The target is an RNA polymerase sigma factor from the Terrabacteria group.

Target sequence: MMSAVGSDDAPTDIELVMAARGGDAAGLGVLLERHRPGMRAVALSMLGWSPDAEDVVQDAILVGLSRLGELRDPAAVGPWLRAITRNAARMRLRSADRETPISPRADDLPAREPTPQEALDDHALRDWVWTALEALSEPLQTVVLARYFSTATSYDQIAALCEVPVGTIRSRLNQARRKLGDALRASAASAHVDTAALTDQRRREAEDMLSSAANGRFRSTLAAATVPDVRLVGPQGQRGRGRDTLTDIMDSDLAAGVSQRLNGVSAGRRITILECDLLSPPWDPQHCPPAVLWLMTLGDERIETIRLFHPNP

Starting minibinder: MKPISFSSFSSSSSSYDERYDELEKEAEKISDEEDRELIKAALKRARSSGNKFAFKYIILILEVFLLN

Every verdict on binding comes from assessing predicted structures, so structures and outcomes alike are computed, not measured.

## Mutant 1: A54W

Problem: Is the binder mutation A54W beneficial, detrimental or neutral?

Solution: Neutral, by prediction. A54, on binder helix 4, only grazes target L125. Tryptophan reaches target L125, R126 and V129, but binder Y57 loses its contact with R126, so gain and loss may cancel. The starting design remains the parent sequence, on which the next mutant is built.

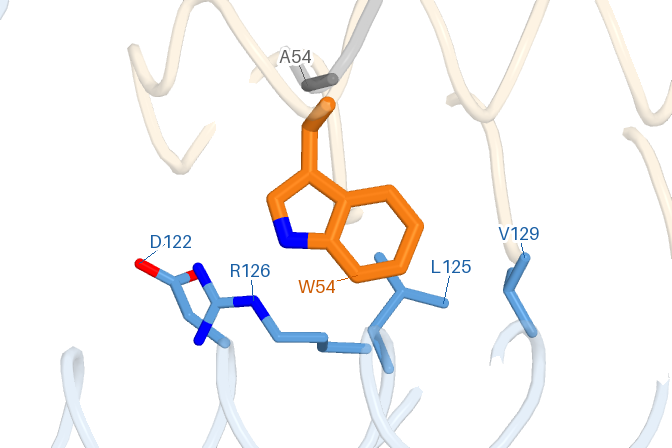
A54W near target D122, L125, R126 and V129, with the old side chain gray, the new one orange and target residues blue. Dashes in these pictures mark polar contacts in a single prediction; the text counts only contacts that most of the models share.

## Mutant 2: E34H

Problem: How would you characterise the impact of E34H on the bound state?

Solution: Its modelled stability is about the same. Neither side chain at this helix 3 position keeps hold of the target. The binder shifts and gains contacts elsewhere, including a hydrogen bond from its N51 to target D122, without evident benefit. E34 stays.

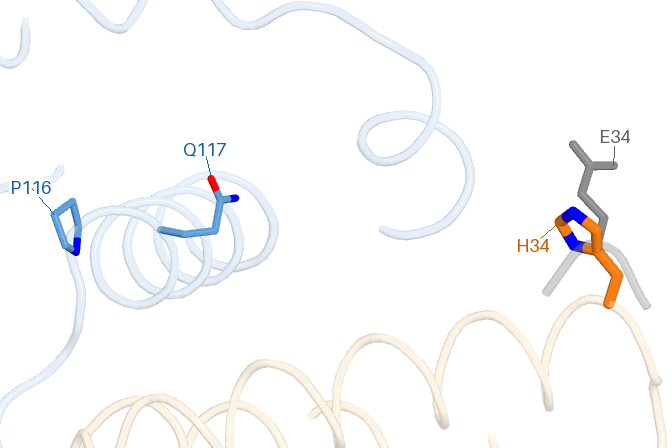
E34H with target P116 and Q117.

## Mutant 3: R19K and K56H

Problem: Does the R19K/K56H mutant bind more tightly than the parent sequence?

Solution: No, predicted binding is essentially unchanged. On helix 2, K19 hydrogen-bonds to the backbone of target P313, which R19 only brushes. On helix 4, H56 preserves the lysine's contacts with target F149, P311 and N312 and adds a hydrogen bond to the Y148 backbone. New hydrogen bonds may merely replace those made with water. Neither mutation is kept.

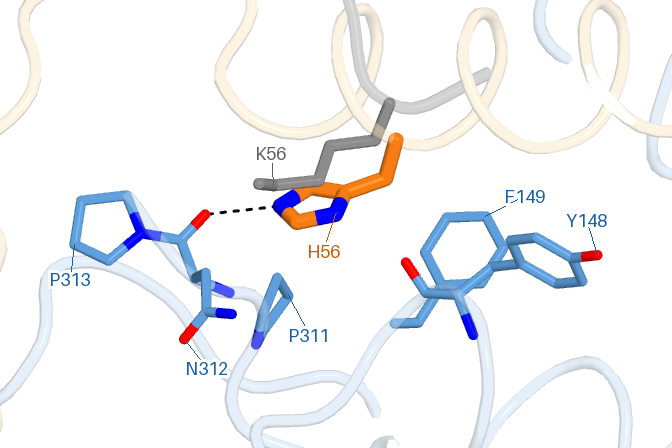
K56H with target Y148, F149, P311 and N312.

## Mutant 4: E34D and A41L

Problem: What happens to binding with E34D and A41L?

Solution: It likely stays put. Although the binder moves, neither helix 3 position makes lasting contact with the target before or after, which probably explains the indifference. The parent sequence stands.

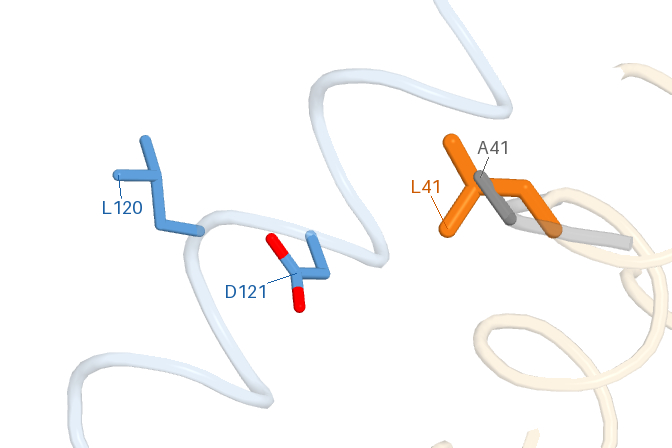
A41L with target L120 and D121.

## Mutant 5: D35F and A54P

Problem: Following D35F and A54P, how does the binder compare with the parent sequence?

Solution: It is predicted to bind far worse, and cannot be placed reliably on the target. Phenylalanine cannot form the salt bridge that joins D35, on helix 3, to target R185. Proline, lacking a backbone amide hydrogen, may distort helix 4 beside target L125. Either could be responsible, and both are discarded.

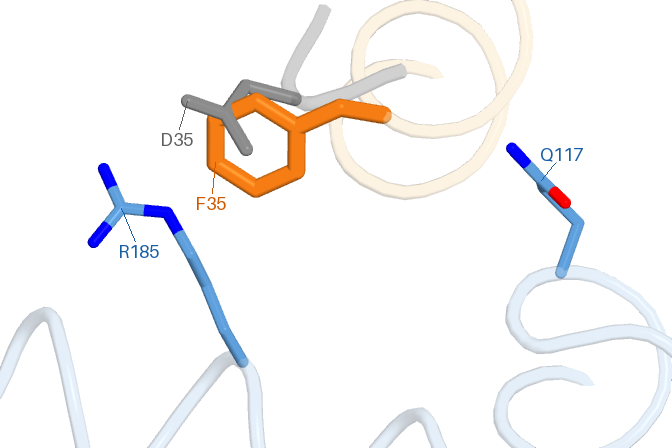
D35F laid onto the earlier pose, with target Q117 and R185.

## Mutant 6: S48R and I61V

Problem: Would the S48R/I61V mutant be a stronger or a weaker candidate for binding?

Solution: Stronger, the prediction suggests. S48 on helix 3 has no steady partner, whereas the long, positive arginine forms a salt bridge with target D121. On helix 4, the smaller V61 retains isoleucine's contact with target W128 and trades V129 for L184 as the binder resettles. The contributions cannot be separated, and both mutations enter the parent sequence.

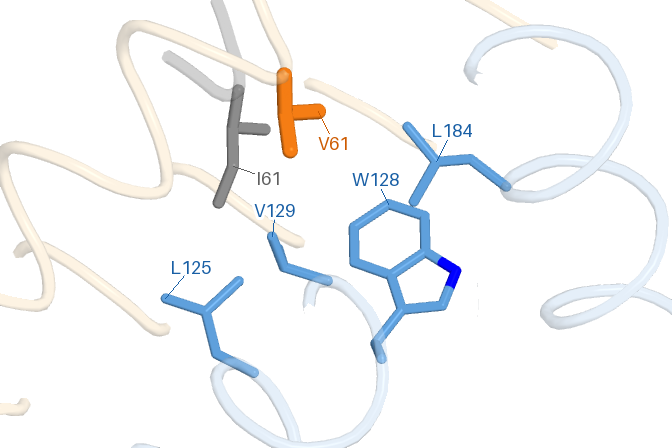
I61V with target L125, W128, V129 and L184.

## Mutant 7: F9Y and L60W

Problem: Which label fits F9Y with L60W: beneficial, detrimental or neutral?

Solution: Detrimental, by a large predicted margin. L60 on helix 4 nestles against target V144, Y148 and F149. Tryptophan gives up F149 and reaches V129, L133 and L180, while the binder shifts and its Y57 leaves target R126. On helix 1, Y9 skims target S50 and P51, where F9 has no regular contact. Excess bulk at position 60 is a plausible, unproven cause. Both mutations are dropped.

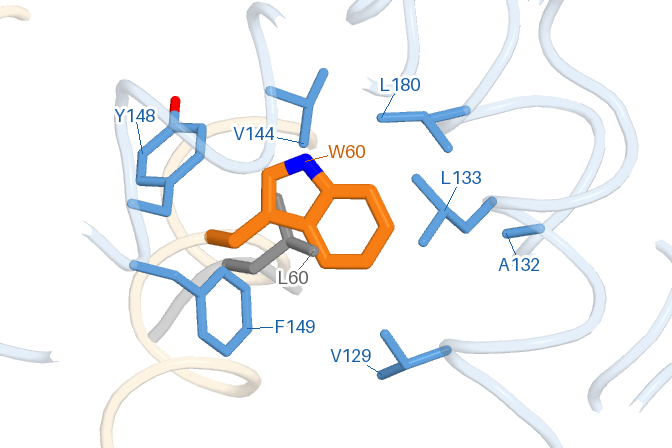
L60W with target V129, L133, V144, Y148, F149 and L180.

## Mutant 8: S7R and G50R

Problem: How do S7R and G50R affect the bound state?

Solution: It is predicted to be stabilised. Neither original residue engages the target consistently. Now R7, on helix 1, hydrogen-bonds to the backbone of target S150 and rests against T153, while R50, in a loop, meets the oppositely charged target E118. Arginine's reach may extend the interface at either site. Both join the parent sequence.

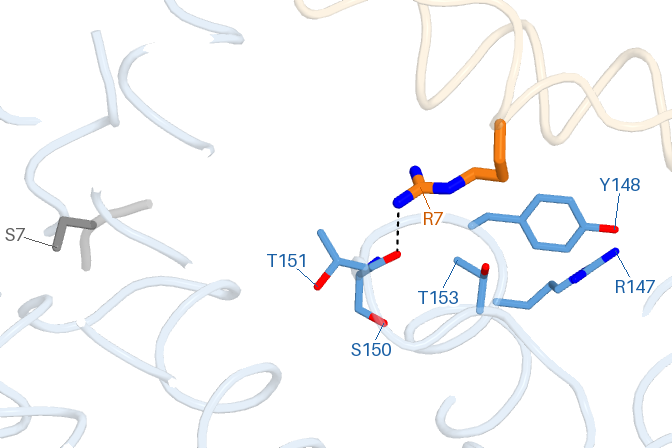
S7R with target R147, S150 and T153.

## Mutant 9: Y16W and L60E

Problem: Does the Y16W/L60E mutant hold the target more tightly than the parent sequence?

Solution: No; predicted binding is far weaker, and no dependable binding arrangement emerges. Glutamate would bring a charge into leucine's hydrophobic site among target V144, Y148 and F149, probably at a steep cost. Replacing Y16, which touches target L109 from binder helix 2, may also contribute. Neither is retained.

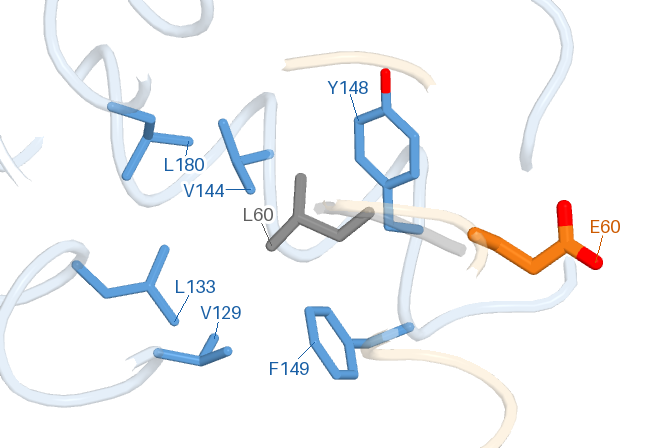
L60E laid onto the earlier pose, with target V144, Y148 and F149.

## Mutant 10: N68Q

Problem: What becomes of binding in the N68Q mutant?

Solution: It is expected to stay level. At the binder's C-terminus, glutamine loses asparagine's packing against target R177 and R178 but keeps the hydrogen bond to the R177 backbone. That packing therefore seems dispensable. N68 remains.

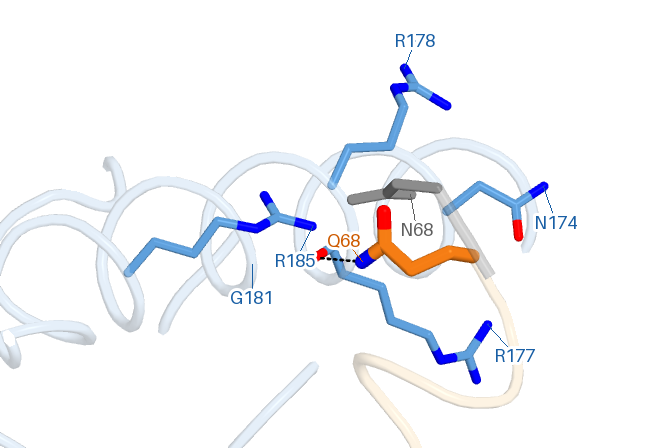
N68Q with target R177 and R178.

## Mutant 11: R7S and N51S

Problem: After R7S and N51S, how does binding compare with that of the parent sequence?

Solution: It is computed to be comparable. S7 loses arginine's contacts with target S150 and T153, while loop residue S51 preserves asparagine's hydrogen bond to target D122. This hints that R50 matters more than R7 in mutant 8, although a new hydrogen bond from binder N68 to the target R178 backbone could be compensating. The parent sequence keeps R7 and N51.

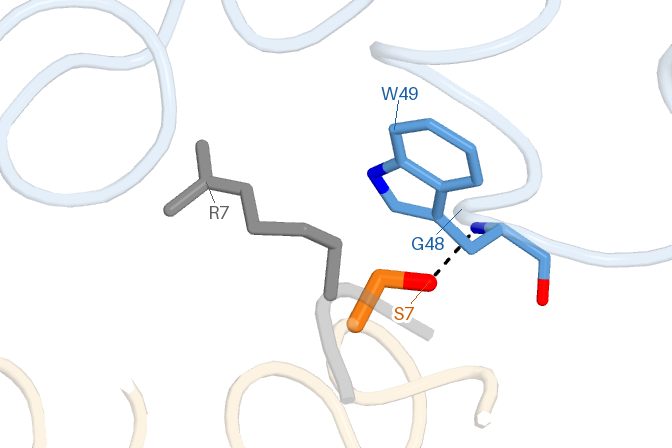
R7S with target G48 and W49.

## Mutant 12: D17S and L38K

Problem: Would D17S with L38K make a stronger or a weaker candidate?

Solution: Weaker, as modelled. L38 on helix 3 lies against target W128 and R185, whereas lysine makes only glancing contact there. Position 17, on helix 2, has no steady partner either way, so lost hydrophobic packing is the likelier explanation. Both mutations are set aside.

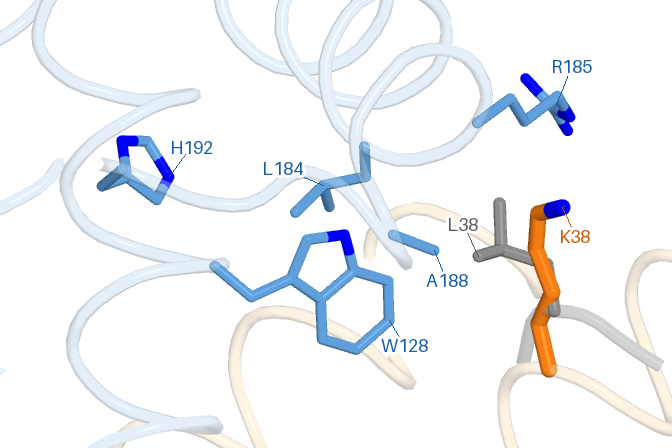
L38K with target W128, L184 and R185.

## Mutant 13: Y57K

Problem: Would you label Y57K beneficial, detrimental or neutral?

Solution: Beneficial, according to the prediction. On helix 4, lysine retains tyrosine's packing against target L125, R126, V129, W130 and F149, and exchanges a hydrogen bond to W130 for a salt bridge with E275. Its hydrocarbon stem probably suits the hydrophobic surface, while the charge pairing appears to outweigh repulsion from nearby R126. Binder F53 also gains contact with target N263 and C276. K57 enters the parent sequence.

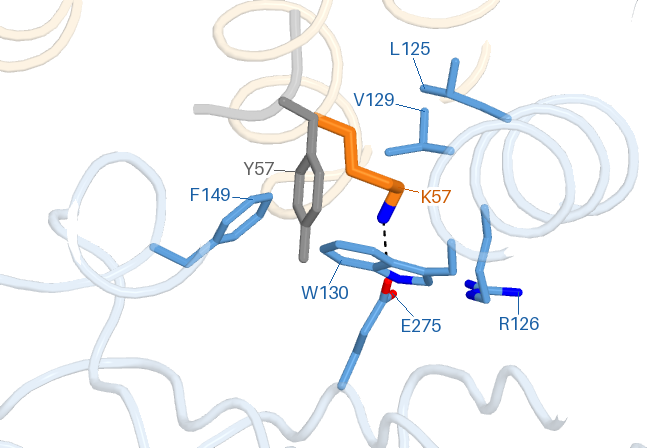
Y57K with target R126, W130, F149 and E275.

## Mutant 14: R19K and K57Y

Problem: What is the impact of R19K and K57Y on the bound state?

Solution: It is predicted to be greatly destabilised. Binder R19 now has a salt bridge with target D107, which lysine fails to keep, and Y57 offers target E275 a hydrogen bond in place of a salt bridge. Binder R45 also loses target D121, A124 and L125. Undoing Y57K probably explains part of the drop; R19K, tolerated in mutant 3, may cost more with a bridge to lose. Neither is adopted.

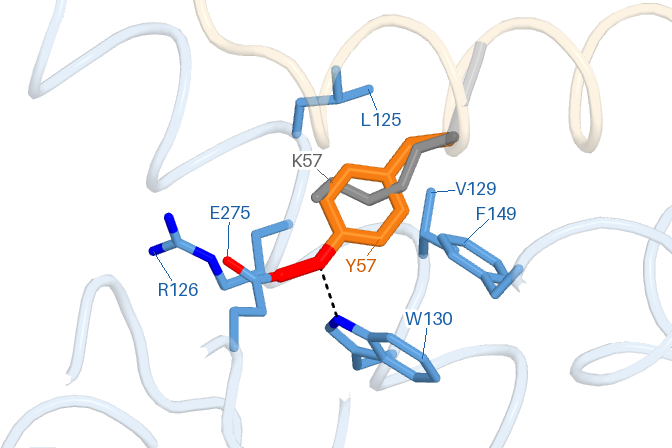
K57Y with target R126, W130, F149 and E275.

## What the predictions favor

The best design is mutant 13, which carries S7R, S48R, G50R, Y57K and I61V. Its interface is confidently modelled, and it is predicted to bind far better than the start.

Final sequence: MKPISFRSFSSSSSSYDERYDELEKEAEKISDEEDRELIKAALKRARRSRNKFAFKKIILVLEVFLLN

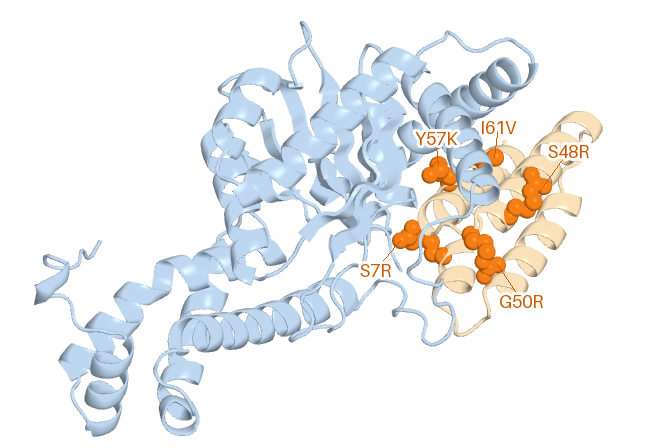
The final complex, with the target pale blue, the binder pale orange and side chains that differ from the start as orange spheres.

Binder helices 3 and 4 carry most of the interface. The predictions favor hydrophobic side chains at its centre: L38, A42 and V61 against target W128, and L60 against target V144 and Y148. Binder F53, V64 and F65 extend the packing, though they go untested.

They also favor charges with partners, most clearly lysine at binder position 57 opposite target E275. Binder R48, R19, D35 and K52 pair with target D121, D107, R185 and D277, respectively, with less certain individual value. Positions 34, 41 and 68 appear tolerant of the mutations tried.

The changes to avoid, all inferred from paired mutations, are great bulk or negative charge at binder position 60, lysine at 38, proline within helix 4 and the loss of existing salt bridges.